# Substitutions in a nanobody against a DUF6878 domain-containing protein

The target was a DUF6878 domain-containing protein: MTNPQIDYAAMAAQWRAERETTLKATRTELLAQLRALGINEVTAEYEGYGDSGNVEDVTVQPAEVKLSEALATEVGDFAWSLAYHHHPGFENNEGGYGTMTWDIAADSITLDHADRYVECSHSYDEGL

The starting binder was a nanobody (VHH): EVQLLESGGGLVQPGGSLRLSCAASGFRFRYSIMSWVRQAPGKGPEWVSGIDINSGRTYYADSVKGRFTISRDNSKNTLYLQMNSLRAEDTAVYYCAKHGDDPFGVDAISYRGQGTLVTVSS

Backbone model:
């Protein structure tokens, strides 16, 4: 597949800055909604592989609180956007995975991310 | 497997409009950076427009700014390009494209479809 020769450098910087702005705004809005529901922790698990990705689980503490479908989707999309911001394109090839943990009371987010890779085992042989 | 299928190309007069569509499958569309790339007869490929993950920010080549609008419908796994005020120099095969593991590098495009032909002629 032939790719176009395009200088993305200026656009990449603008895309990153705009994504940071959007992430900050989304974080503020979600935090307010999650606190209003009495949630003190959110966990979102994500995985990317084979040029695709998904957020598999969004769970909360206390566990009896139910997120609306819309809010759960927004939290999942936020987790993916955050992971993508730190690891652009991580879902491609061997992929990667991770967990976003958001302490709602403290407003503290941790992202535990792993990238997968392929290693080659080399050898050299002579004779019969 | 990533599949991208473009449609909506055709013959249109200068000043006219067309809307291109790209049906995507085999990956989580909403979580991928998507672009339109075009190739005019006898020329190399040219990036036209891009859209960030989710309902993210849009970007345009200078040659199409103000005339073309990229959009996505994540519920339908579909990418769009609205082309207005078409000119003869817009004549090209238009490709839907997915960005890959170096999405802002020189090899940013990992996949493209077979393309749809747009001909702008009197």

Residues are numbered sequentially along each chain, not by an antibody scheme. All structures and effects on binding described here came from computational prediction rather than laboratory experiments.

The site combined helical surfaces with neighbouring strands and loops. The target's helices presented the aromatic residues Y8, W15, W80 and Y84 among charged ones such as E18, R19 and D77. Its strand residues S52 to V55 lay against the binder's CDR1, while its loop residues D51, E91 and N92 met CDR3. Each design was made from, and compared with, the best sequence so far, called the parent sequence.

## Design 1: K98D and Y111F

In CDR3, K98 formed a salt bridge with target E91 and hydrogen bonds to target N92 and the D51 backbone. Binder Y111 also hydrogen-bonded to D51. The K98D/Y111F form was predicted to grip the target far less tightly. No reliable pose emerged. Aspartate may have been repelled by this acidic patch, and phenylalanine lacks tyrosine's hydroxyl, but their effects could not be separated.

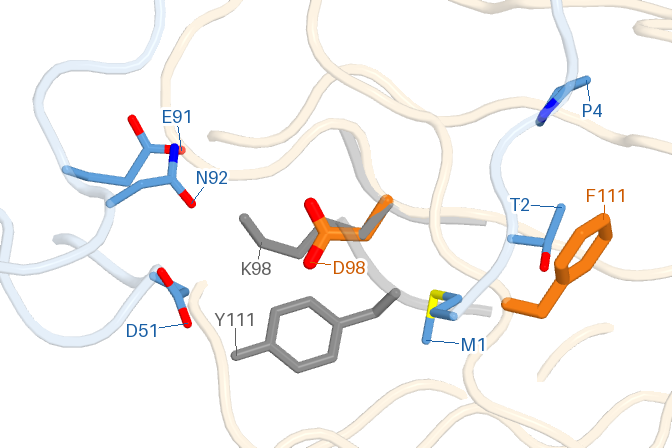
K98D and Y111F laid onto the parent's pose near target D51, E91 and N92, with old side chains gray, new ones orange and target residues blue. Each close-up shows one of several predicted models, with close polar atoms joined by dashes; some don't hold up in repeat predictions, and the text doesn't count them.

## Design 2: N54F

The binder's N54, in CDR2, rested against target D77 and hydrogen-bonded to S81. The N54F variant's predicted engagement remained about steady, and the parent sequence was kept. Phenylalanine lay against target D77 and W80. That aromatic contact may have offset the loss of hydrogen bonds to target S81 and, from CDR1, to target S52 and D77.

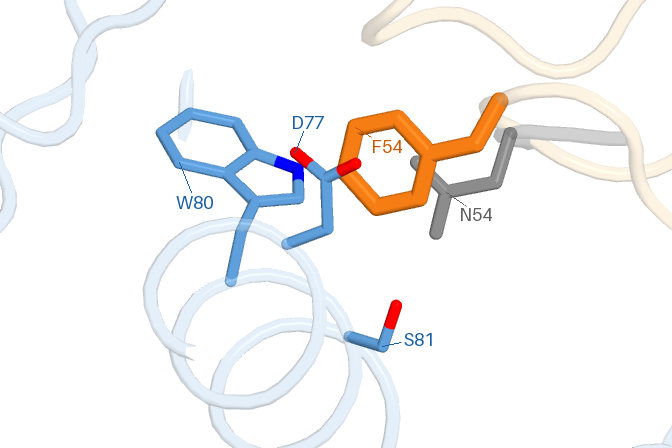
N54F with target D77, W80 and S81.

## Design 3: I33V and P103V

I33 in CDR1 touched target W15 and Y84, while P103 in CDR3 met target P88 and G89. The modelled interaction of the I33V/P103V variant lost strength against the parent sequence. Its placement was uncertain. A shorter side chain at 33 or a more flexible CDR3 could have been responsible.

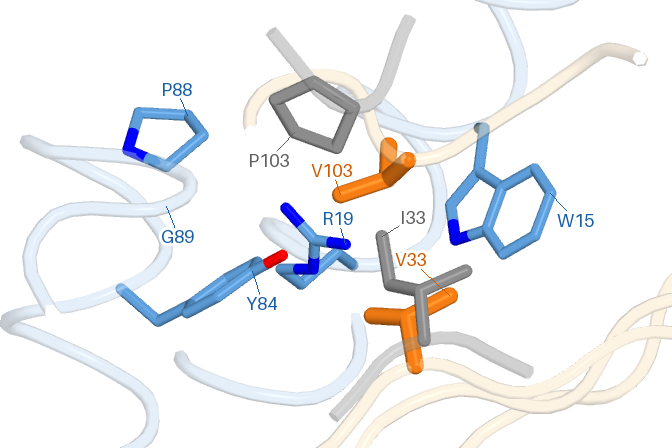
I33V and P103V with target W15, Y84, P88 and G89.

## Design 4: I33P

This substitution changed only I33, the neighbour of target W15 and Y84. Once I33P was introduced, the nanobody became a weaker binder in the prediction. There was no dependable pose to inspect, but this parent may have relied on isoleucine's contact with those rings.

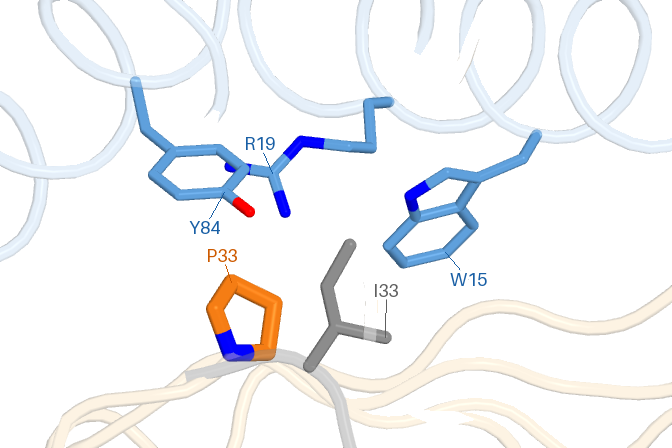
I33P with target W15, R19 and Y84.

## Design 5: Y31L and I51V

Y31 in CDR1 lay across target G53, N54, V55, D77 and W80, hydrogen-bonding to D77. I51 in CDR2 only grazed target W15. The Y31L/I51V form was predicted to hold the target much less tightly and could not be placed with confidence. Leucine cannot supply tyrosine's hydrogen bond, a plausible cause, although I51V may have contributed.

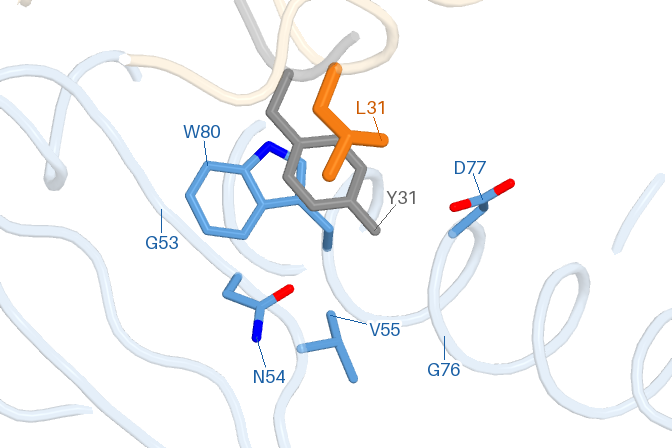
Y31L with target G53, N54, V55, D77 and W80.

## Design 6: V106L

V106 in CDR3 made only glancing contact with target P4, Q5 and I6. The V106L variant's computed engagement faded. No clear binding position emerged, and such slight original contacts did not explain the loss.

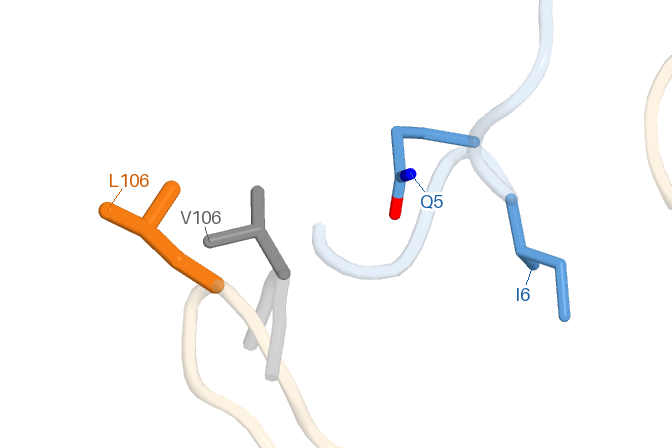
V106L with target Q5 and I6.

## Design 7: Y31F and S32K

In CDR1, Y31 hydrogen-bonded to target D77, and S32 brushed target E91. The Y31F/S32K interaction was predicted to lose a great deal of strength against the parent sequence. The pose was unresolved. Removing the hydroxyl, crowding the interface with lysine, or both might account for the drop.

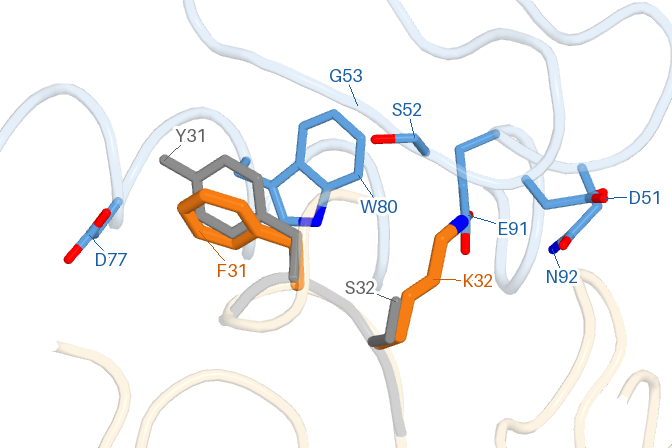
Y31F and S32K laid onto the parent's pose near target D51, D77, W80 and E91.

## Design 8: I33D and G50V

Binder I33 sat against target W15 and Y84, and G50 in CDR2 scarcely reached W15. With I33D and G50V in place, the nanobody was expected to bind more weakly. No trustworthy pose was obtained. Burying a charge beside aromatic rings is usually costly, and valine may not have fitted where glycine had been.

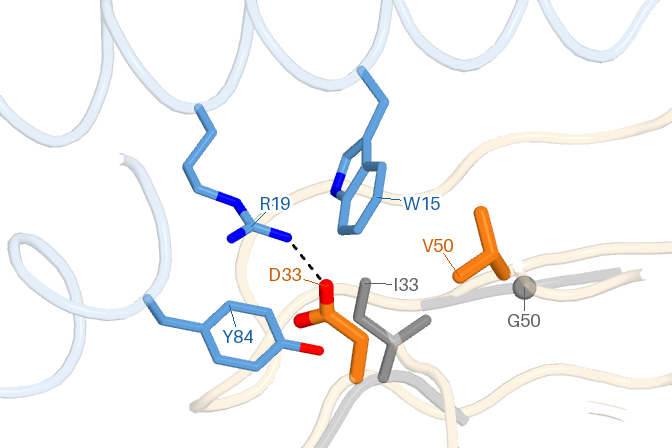
I33D and G50V with target W15, R19 and Y84.

## Design 9: I53L

I53 in CDR2 nestled against target S81 and Y84. The I53L form was predicted to grip about as tightly as the parent sequence and was not carried forward. Leucine kept both contacts, suggesting that either hydrophobic shape fitted. Added contacts elsewhere, including binder H99 against target W15, brought no clear benefit.

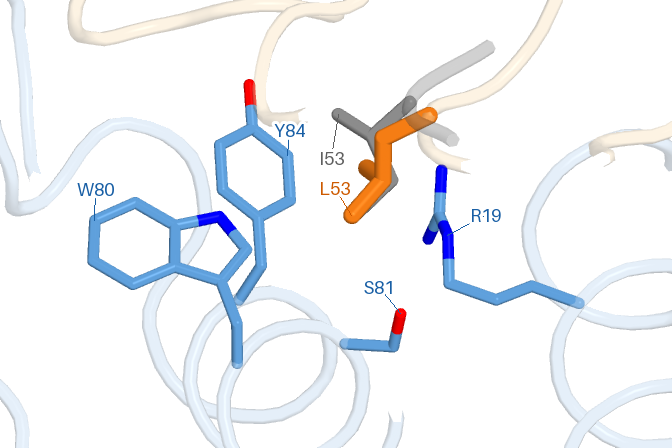
I53L with target R19, W80, S81 and Y84.

## Design 10: G26Y

G26 in CDR1 lay at the rim, just reaching target S52. The G26Y variant's modelled engagement stayed roughly level, so glycine was retained. Tyrosine found no lasting partner on the target, probably explaining why its bulk mattered little.

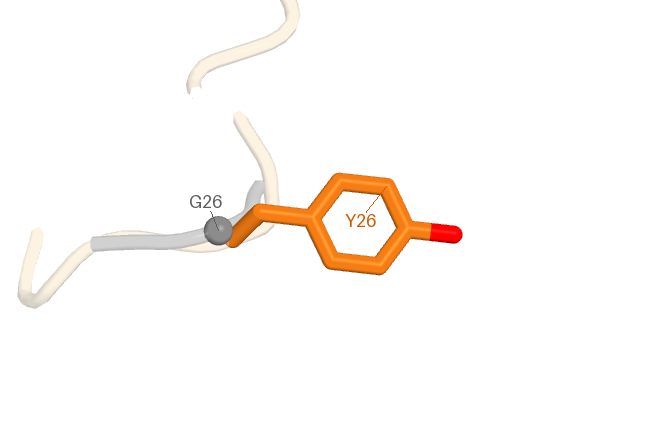
G26Y, with no target residue near enough to be drawn.

## Design 11: R57N

R57 in CDR2 leaned against target E18. The R57N variant's predicted interaction gained strength, and it became the parent sequence. Asparagine hydrogen-bonded to target T22 and the E18 backbone, and binder Y59 settled against E18, although framework contacts with target P4 and Y8 were lost. A short amide apparently suited this helix better than arginine, which had made no salt bridge there.

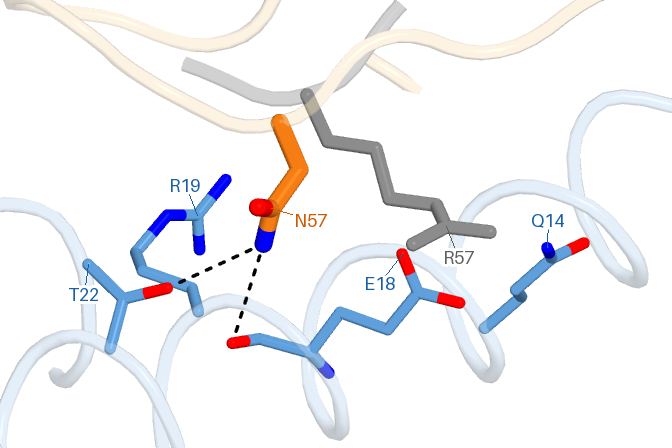
R57N with target Q14, E18, R19 and T22.

## Design 12: Y59R

In the new parent, Y59 of CDR2 covered target Q14, W15 and E18 and hydrogen-bonded to E18. Introducing Y59R produced a weaker predicted binder. Arginine still touched Q14 and W15 and hydrogen-bonded to Q14, but lost E18 despite their opposite charges. Tyrosine's ring and hydroxyl probably matched the helix surface better.

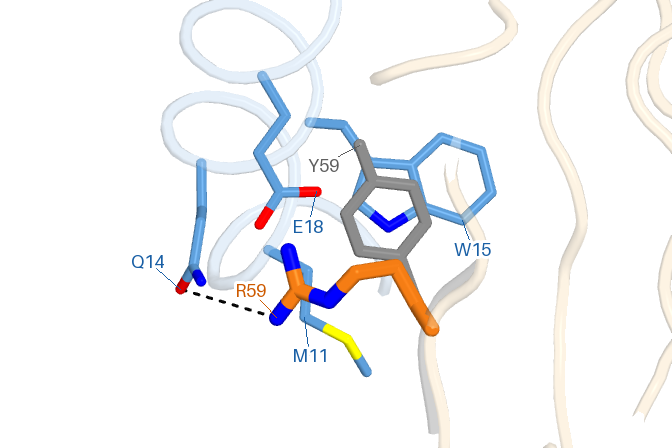
Y59R with target M11, Q14, W15 and E18.

## Design 13: Y31M

Binder Y31 still spanned the target's G53 to V55 strand and its helical D77 and W80. The Y31M form was computed to grip less tightly. Methionine touched only W80, and binder R28 lost its backbone hydrogen bond to target S52. This single substitution suggested that position 31 needed a polar group for D77 and contact with the strand.

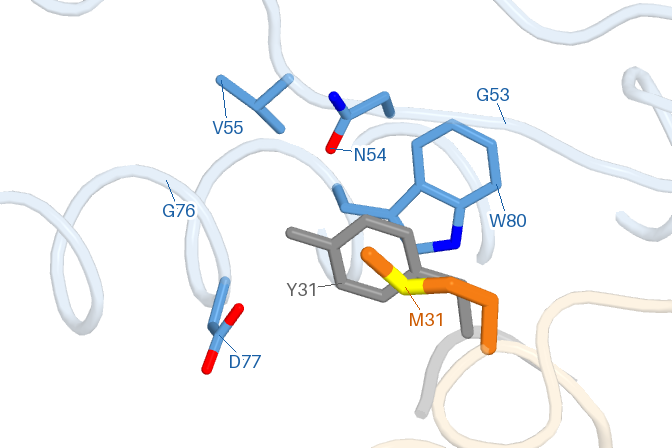
Y31M with target G53, N54, V55, D77 and W80.

## Design 14: Y31L and Y59I

Both binder tyrosines combined packing with a hydrogen bond, Y31 to target D77 and Y59 to target E18. The Y31L/Y59I variant's predicted engagement weakened. The pose shifted, leaving leucine against target D77 and W80 and isoleucine against target M11 and W15. Losing the hydroxyl bonds probably outweighed contacts gained elsewhere, though each substitution's share was unknown.

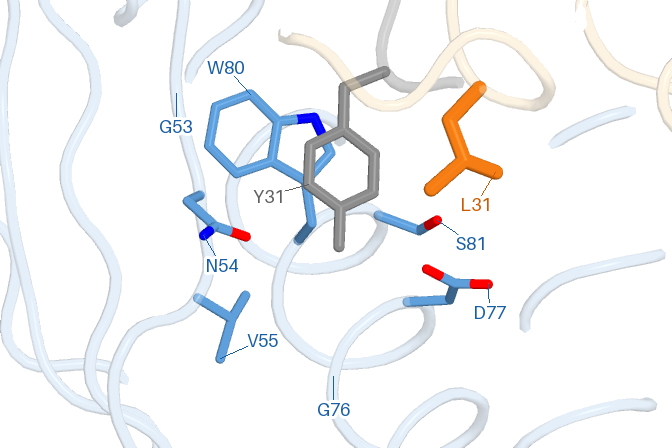
Y31L with target N54, V55, D77, W80 and S81.

## Design 15: F104V

F104 in CDR3 pressed against target A12 and W15. The modelled interaction of the F104V variant gained strength over the parent sequence, and the substitution was kept alongside R57N. Valine only skimmed A12, so the contacts did not explain the gain. A smaller side chain may have been easier to accommodate.

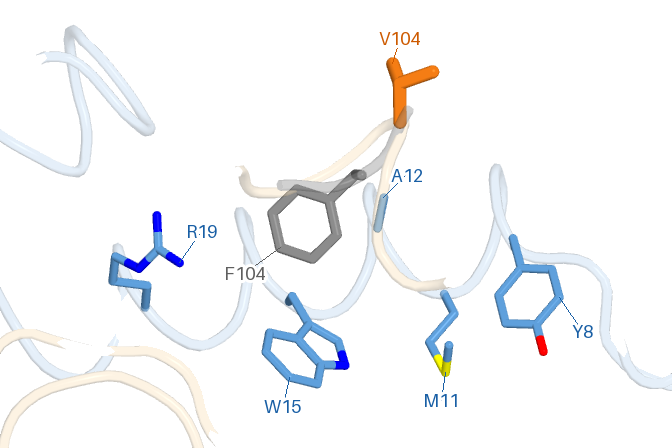
F104V with target Y8, M11, A12 and W15.

## Design 16: K98Q

In this parent, binder K98 hydrogen-bonded to the backbone of target D51. Once K98Q was introduced, the nanobody was predicted to bind more weakly. Glutamine kept that bond, so the contacts showed no cause. Lysine's positive charge may have mattered near the target's acidic loops, which would also fit the design containing K98D.

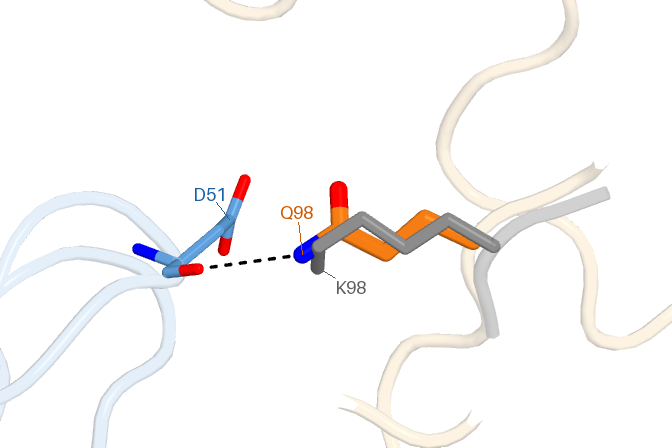
K98Q with target D51.

## Design 17: Y31R

Binder Y31 lay against the target's strand and W80 and hydrogen-bonded to its D77. The Y31R form was predicted to grip more tightly and became the parent sequence. Arginine formed a salt bridge with target D77, hydrogen-bonded to target N54 and stayed against W80. It probably succeeded by combining reach and hydrogen-bond donors, as tyrosine had, with a complementary charge.

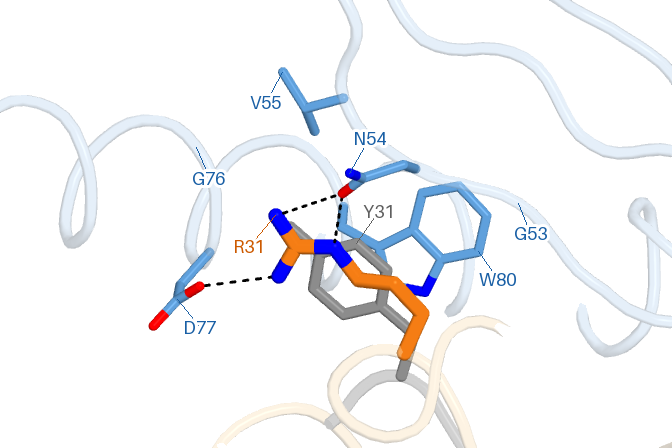
Y31R with target G53, N54, V55, D77 and W80.

## Design 18: I33P and A108G

Binder I33 still touched target W15 and Y84, whereas A108 in CDR3 had no persistent target contact. The I33P/A108G variant's predicted engagement intensified, and both substitutions were kept. Proline only grazed Y84, and binder D102 gained contact with target A12, which hardly explained the gain. Because I33P alone had fared worse in the starting sequence, the difference could reflect A108G, the substitutions adopted since, or their combination.

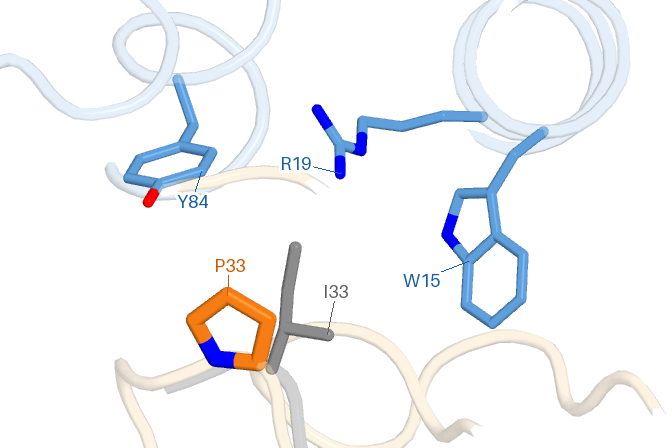
I33P with target W15, R19 and Y84.

## The resulting nanobody

The best design carried Y31R, I33P, R57N, F104V and A108G: EVQLLESGGGLVQPGGSLRLSCAASGFRFRRSPMSWVRQAPGKGPEWVSGIDINSGNTYYADSVKGRFTISRDNSKNTLYLQMNSLRAEDTAVYYCAKHGDDPVGVDGISYRGQGTLVTVSS

It was predicted to bind far better than the start, with a confidently modelled interface. In that model, binder D101 and D102 formed salt bridges with target R16, binder P103 met target W15, and binder V104 lay against target Y8 and M11. The hydrogen bonds first seen for binder N57 were no longer evident.

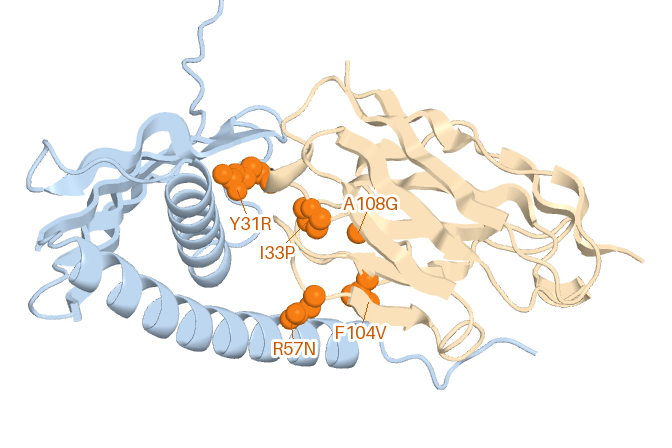
The final complex, with the target pale blue, the binder pale orange and the side chains that differ from the start as orange spheres.

## What this target wants from a binder

The predictions favored a long hydrogen-bond donor at binder position 31, with arginine the best tried, to reach target D77 and N54 while lying against W80. They also favored tyrosine at 59 for target W15 and E18, and lysine at 98 near target D51. Binder R30, D52 and Y111 supplied further polar contacts to target D77, R19 and D51, respectively, although none was tested alone.

Smaller side chains were preferred at binder positions 57 (asparagine) and 104 (valine). Position 53 accepted isoleucine or leucine, while aromatic rings at 26 or 54 added no clear advantage. Proline at 33 was favored only alongside A108G in the later parent, so a substitution's value should be judged in its sequence context.

The predictions argued against purely hydrophobic side chains at 31, losing the positive charge at 98, replacing the tyrosine at 59, and enlarging V106 to leucine.